Side-chain edits in a nanobody against a TetR-type protein

The target is an HTH tetR-type domain-containing protein from Bacilli.

Target sequence: MARSKEFDETIVLKKAMELFWAQGYEKTSMQELVDHMGIHRRSIYDTFGDKRSLFLASLAEYEKVITNEMETLIHRNESVKSAIGEVFQFILRSSEKYPKGCLSVNAAVELSLLDQEVDQMATNMFHRSEKMFQDLIEQGKVNGEFSRDIDSEQMARFLHNNLIGLRVLIKTNYTQKELESIIRLALSVLD

Starting nanobody, numbered sequentially along the chain: EVQLVESGGGVVQPGGSLRLSCAASGFDMKNYNMYWYRQAAGIERELIAAIINEDRSRYVDSVKGRFTISRDNSENTMYLQMNSLRAEDTGLYYCARIKIGLKNGILTRATRSWGQGTLVTVSS

All structures and binding outcomes here come from computation, and none has been measured.

The first mutant changes the binder's tyrosine 35 to alanine, in CDR1, and ranks lower than the start. Tyr35 rests against target Asn143 and Gly144, whereas the mutant has no reliably predicted binding arrangement. A methyl group probably cannot cover the surface that the aromatic ring does. The starting design remains the incumbent, the best so far.

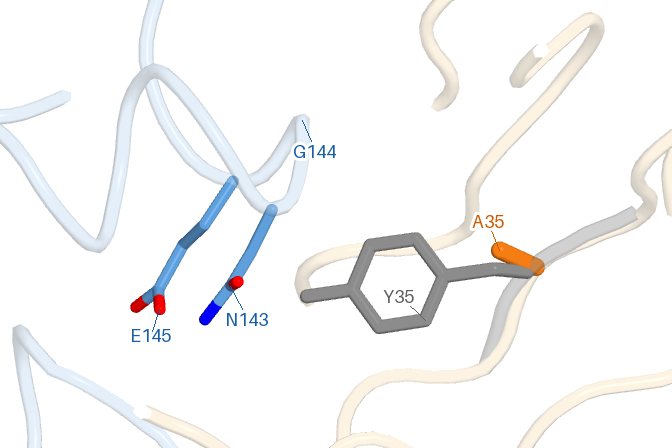
Tyrosine 35 to alanine, overlaid on the earlier pose, with the old side chain gray, the new one orange, and target Asn143, Gly144 and Glu145 blue. The close-ups each come from a single predicted structure, whose polar contacts are dashed; the discussion ignores those that don't recur across predictions.

Changing threonine 108 to alanine, in CDR3, brings a large predicted gain. Thr108 has no steady contact, but Ala108 nestles against Asp135, Leu136 and Gln139 on a target helix, suggesting that the smaller side chain fits where a branched one cannot. Elsewhere, binder Lys99 and the Ile100 backbone engage target Arg76, and binder Arg58 meets target Ser147. Binder Asn33 loses its hydrogen bond to target Glu145, while binder Ile100 and Leu107 lose their packing with target Ile74 and Asp135, respectively. This mutant becomes the incumbent.

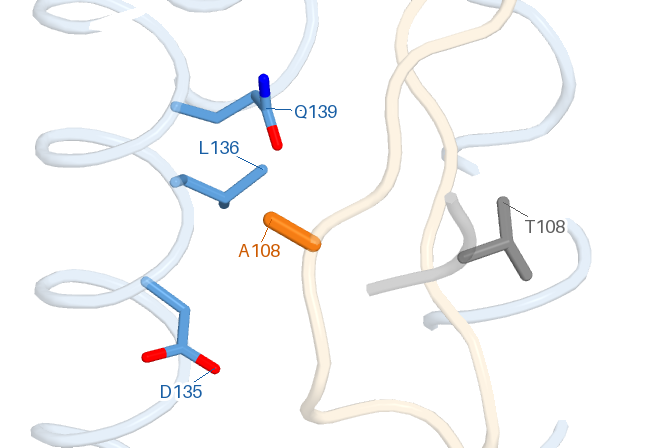
Threonine 108 to alanine beside target Asp135, Leu136 and Gln139, with the old binder overlaid on the new pose.

Taking alanine 108 to glycine is computed to be strongly unfavorable. The methyl group that meets target Asp135, Leu136 and Gln139 is gone, and the binder can no longer be placed with confidence. Glycine may leave a gap and loosen the loop. Ala108 stays.

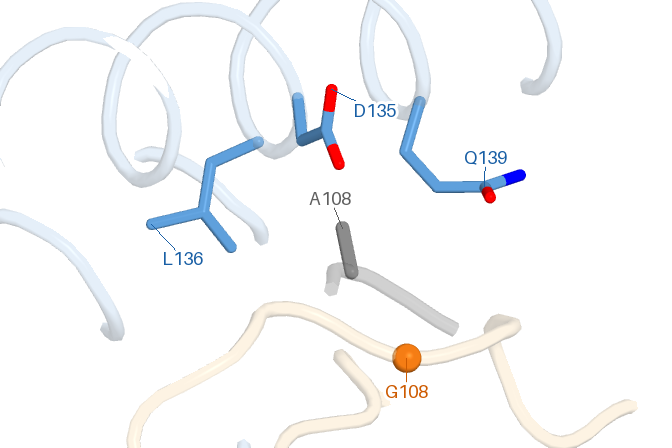
Alanine 108 to glycine, overlaid on the earlier pose, beside target Asp135, Leu136 and Gln139.

The CDR3 edit of isoleucine 100 to tyrosine ranks lower than the incumbent. Both residues form backbone hydrogen bonds with target Arg76 and Asn77 and lie against Ser79 and Val80. Tyrosine also reaches target Gln139 and hydrogen-bonds to Asn143, which binder Leu47 now touches. However, binder Arg58 loses target Ser147 and binder Ala110 loses target Gln139, so accommodating the ring may cost more than its contacts return.

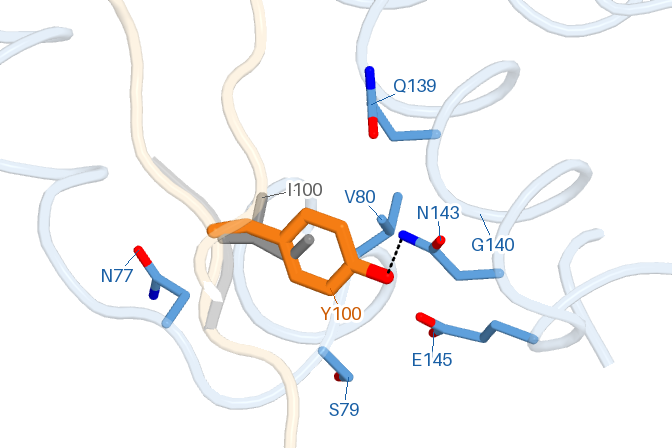
Isoleucine 100 to tyrosine among target Ser79, Val80, Gln139 and Asn143.

In CDR1, asparagine 33 to lysine is predicted to be very damaging. Asn33 only grazes target Ser79 and Glu145, and with lysine no dependable complex emerges. A nearby glutamate might seem to invite a positive charge, but the long side chain may lack room. The light original contacts do not settle the cause.

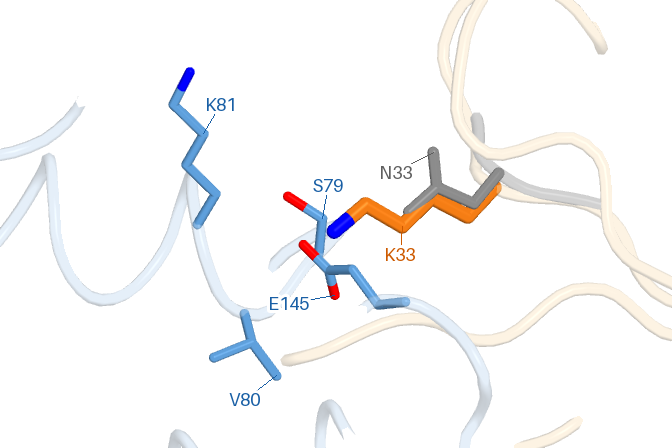
Asparagine 33 to lysine, overlaid on the earlier pose, near target Ser79, Lys81 and Glu145.

A large predicted loss follows from changing isoleucine 100 to aspartate. Ile100 covers target Ser79 and Val80, while the mutant's placement is uncertain. Putting a carboxylate against valine would probably strip water from the charge without supplying a partner.

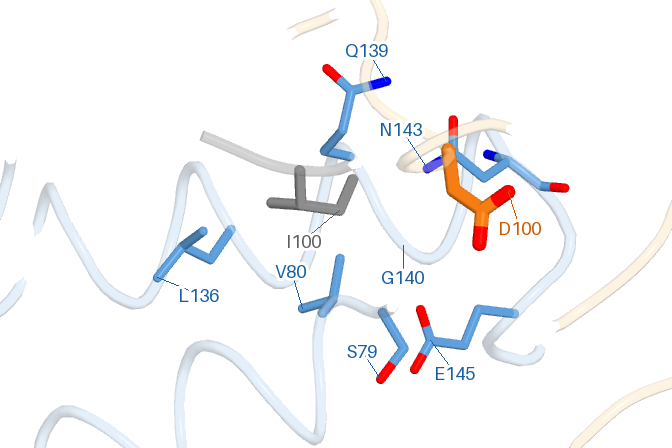
Isoleucine 100 to aspartate, overlaid on the earlier pose, near target Ser79, Val80 and Leu136.

The mutant that changes glycine 105 to phenylalanine, in CDR3, ranks far lower. Gly105 brushes target Thr67, Met70, Glu71 and Met132, and the phenylalanine version finds no convincing fit. The loop may pass too close to the target for a side chain, or need a backbone shape that glycine adopts most easily.

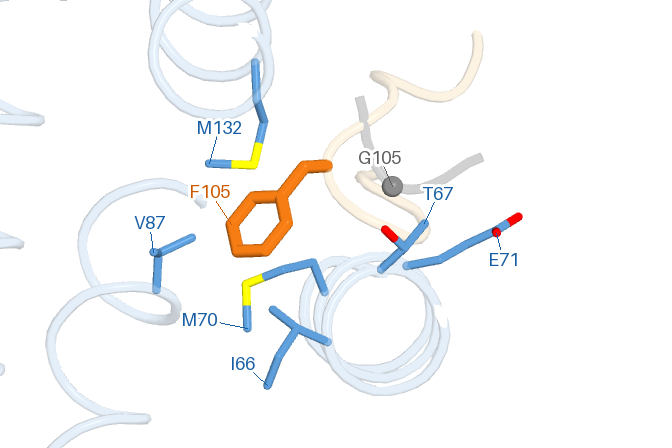
Glycine 105 to phenylalanine, overlaid on the earlier pose, near target Thr67, Met70, Glu71 and Met132.

Editing glycine 101 to aspartate, also in CDR3, is predicted to be advantageous. Gly101 hardly meets target Ile74 and Arg76, whereas Asp101 hydrogen-bonds to target His75 and the Arg76 backbone and leans against that arginine. A carboxylate plausibly suits this loop's hydrogen-bond donors and positive charge. Binder Ile100 gains packing with target Asn77, although binder Leu102 loses a backbone hydrogen bond with target Ile74. The new incumbent carries Ala108 and Asp101.

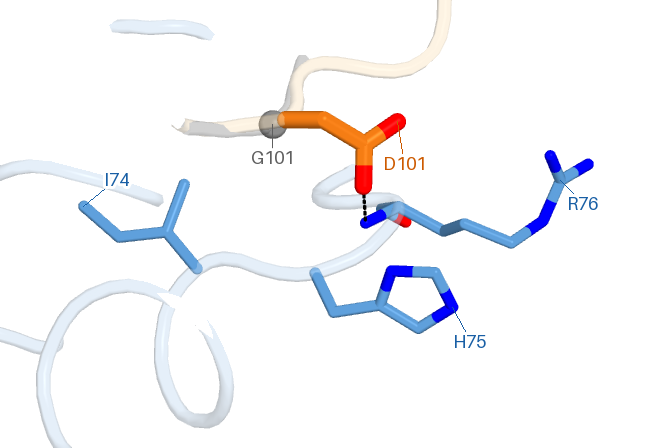
Glycine 101 to aspartate beside target Ile74, His75 and Arg76.

Further along CDR3, asparagine 104 to alanine is computed to be highly unfavorable. Asn104 hydrogen-bonds to target Glu71 through its backbone, and the mutant has no well-defined position on the target. Alanine has the same backbone atoms, so the contact alone does not explain this. Asparagine may help shape the turn.

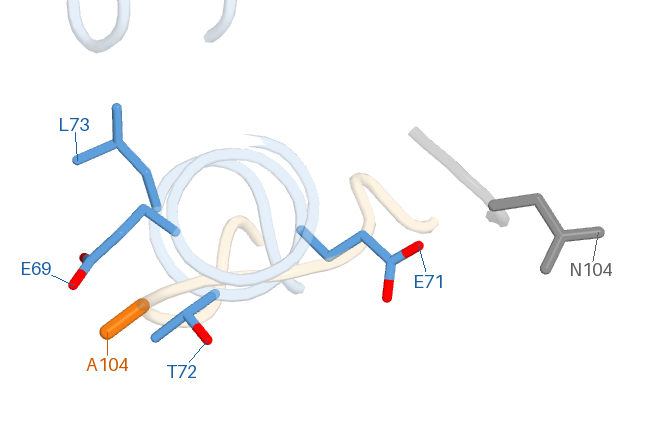
Asparagine 104 to alanine, overlaid on the earlier pose, near target Glu71 and Thr72.

In CDR2, isoleucine 52 to arginine gives a large predicted loss. Ile52 sits against target Glu145, but arginine yields no trustworthy arrangement despite offering the opposite charge. The site seems to favor compact nonpolar packing over a long, charged side chain.

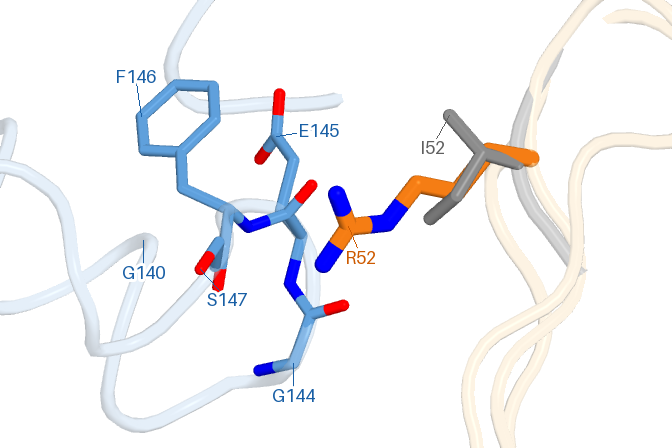
Isoleucine 52 to arginine, overlaid on the earlier pose, near target Gly144, Glu145 and Phe146.

Changing aspartate 101 to alanine ranks far lower than the incumbent. The hydrogen bonds to target His75 and Arg76 disappear, and Ala101 merely skims Ile74 and Arg76. Binder Ile100 also loses its packing with target Asn77, and binder Ala108 its backbone hydrogen bond to target Asp135. This suggests that position 101 benefits from the carboxylate itself, beyond simply having a side chain.

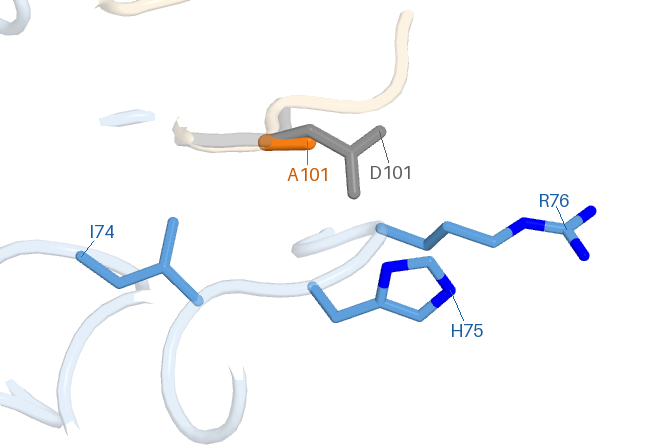
Aspartate 101 to alanine beside target Ile74, His75 and Arg76.

Isoleucine 100 to methionine is predicted to be severely damaging. Ile100 pairs its backbone with target Arg76 and Asn77 and fits against Asn77, Ser79 and Val80; with methionine, the modelled complex is unreliable. Both residues are hydrophobic, so shape probably matters: isoleucine branches next to the backbone and may brace the loop better than flexible methionine.

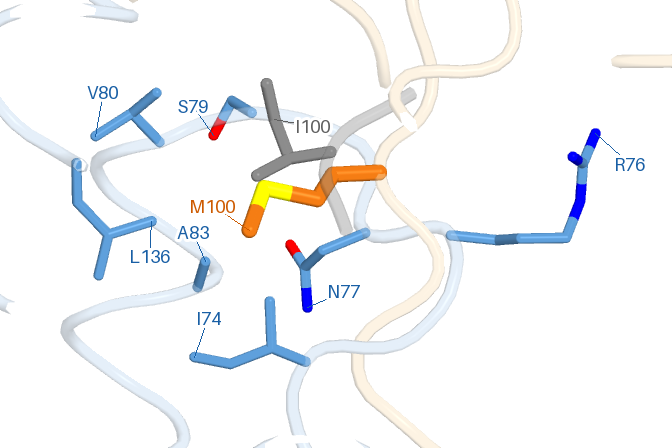
Isoleucine 100 to methionine, overlaid on the earlier pose, near target Arg76, Asn77, Ser79 and Val80.

The edit of alanine 108 to tyrosine produces a steep predicted loss. Ala108 lies close against target Asp135, Leu136 and Gln139, with a backbone hydrogen bond to Asp135, and the mutant cannot be placed reliably. Taken with threonine and glycine, this points to a space that a methyl group fills and larger groups crowd.

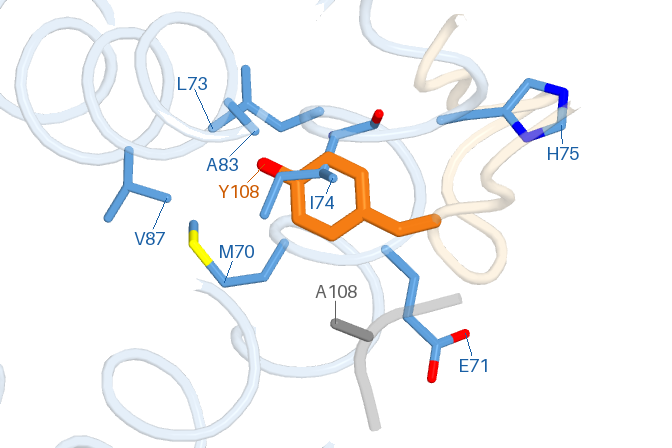
Alanine 108 to tyrosine, overlaid on the earlier pose, with target Met70, Glu71, Ile74 and Ala83.

Reversing a CDR3 charge, lysine 99 to glutamate, is computed to be very unfavorable. Lys99 runs alongside target Arg76 and hydrogen-bonds to its backbone, while the mutant's contacts remain uncertain. Glutamate cannot donate a hydrogen bond as lysine does, and nearby target Glu78 may repel it.

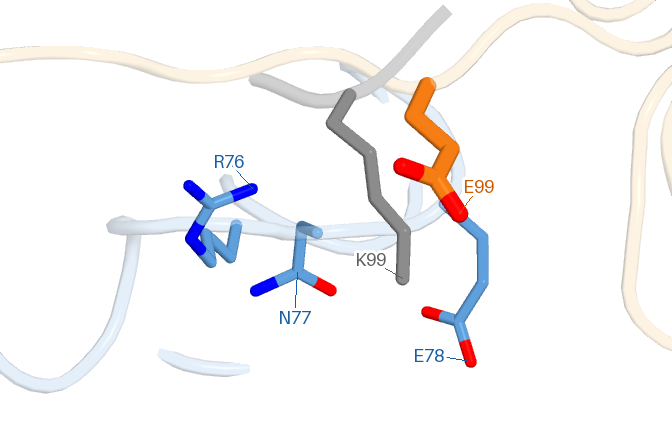
Lysine 99 to glutamate beside target Arg76, Asn77 and Glu78.

The mutant changing isoleucine 100 to leucine ranks far lower. Isoleucine's backbone pairing and its fit against target Asn77, Ser79 and Val80 give way to a poorly determined complex. Leucine has the same atoms with the branch moved outward, which supports the inference that this position depends on exact shape.

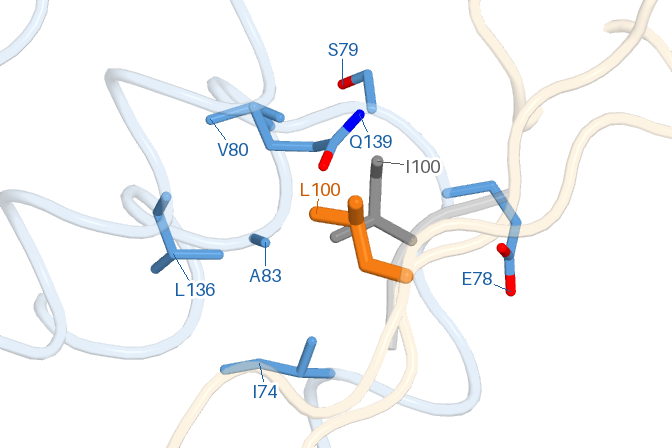
Isoleucine 100 to leucine among target Ile74, Ser79, Val80 and Leu136.

Glycine 105 to serine brings a large predicted loss. In the incumbent, the Gly105 backbone hydrogen-bonds to target Glu71, but serine leaves no clear binding geometry. Since both small serine and bulky phenylalanine fare poorly, the loop probably needs glycine's backbone freedom or its lack of a side chain.

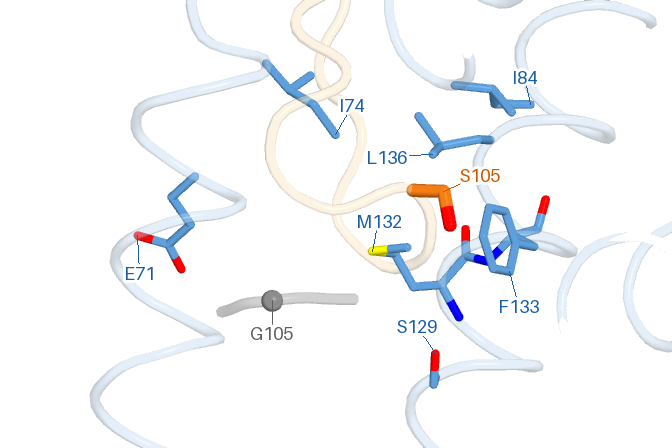
Glycine 105 to serine, overlaid on the earlier pose, near target Glu71, Ile74 and Met132.

In CDR2, arginine 58 to glutamine is predicted to be highly damaging. Arg58 hydrogen-bonds to the backbone of target Gly144 and Phe146 and lies against Phe146, whereas the mutant has no secure placement. Shorter, neutral glutamine likely lacks the reach and spread of donors to span that loop.

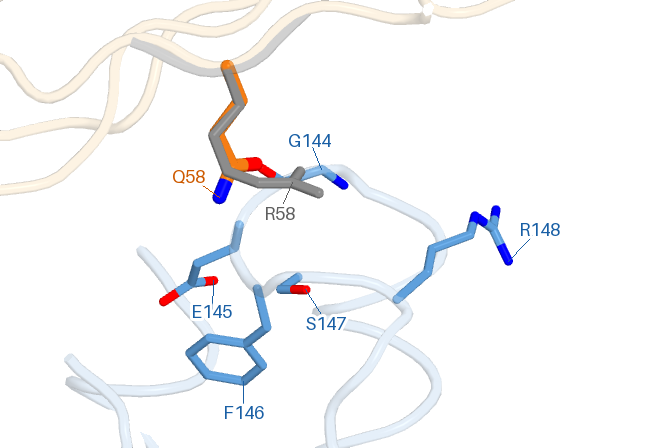
Arginine 58 to glutamine, overlaid on the earlier pose, near target Gly144, Glu145 and Phe146.

The best design overall combines threonine 108 to alanine with glycine 101 to aspartate. It ranks far higher than the start, and its interface is confidently predicted.

Final sequence: EVQLVESGGGVVQPGGSLRLSCAASGFDMKNYNMYWYRQAAGIERELIAAIINEDRSRYVDSVKGRFTISRDNSENTMYLQMNSLRAEDTGLYYCARIKIDLKNGILARATRSWGQGTLVTVSS

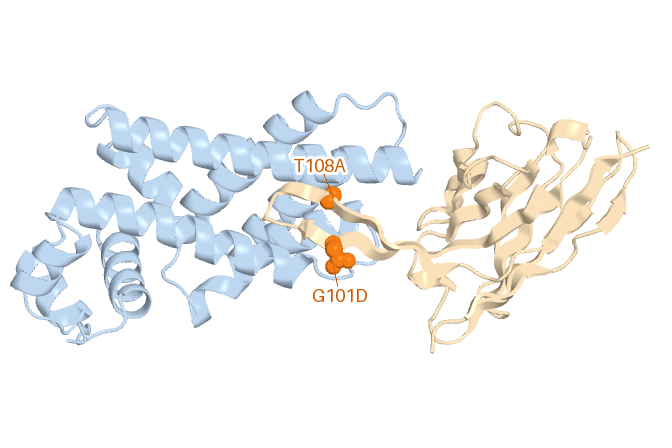
The final complex, with the target pale blue, the binder pale orange and the side chains that differ from the start as orange spheres.

The predictions favor a binder whose CDR3 fits closely between the target's His75 to Ser79 loop and the neighboring helices. Along that loop, they prefer the hydrogen-bond donor of binder Lys99, the branched hydrophobic shape of Ile100 and the carboxylate of Asp101. Binder Asn104 and Gly105 present their backbone to target Glu71, while binder Ala108 offers just a methyl group to the helix bearing target Asp135, Leu136 and Gln139. Binder Leu102 covers a largely hydrophobic patch, though no mutant tests it.

Against target Asn143 to Phe146, the predictions favor the binder's aromatic Tyr35, nonpolar Ile52 and long, hydrogen-bonding Arg58. They disfavor long positive side chains at binder positions 33 and 52, negative charge at 99 or 100, added bulk at 105 or 108, and trimming the preferred residues at 35, 101, 104 or 108. Even a conservative edit at binder position 100 carries a large predicted cost, so shape deserves as much attention as chemical class.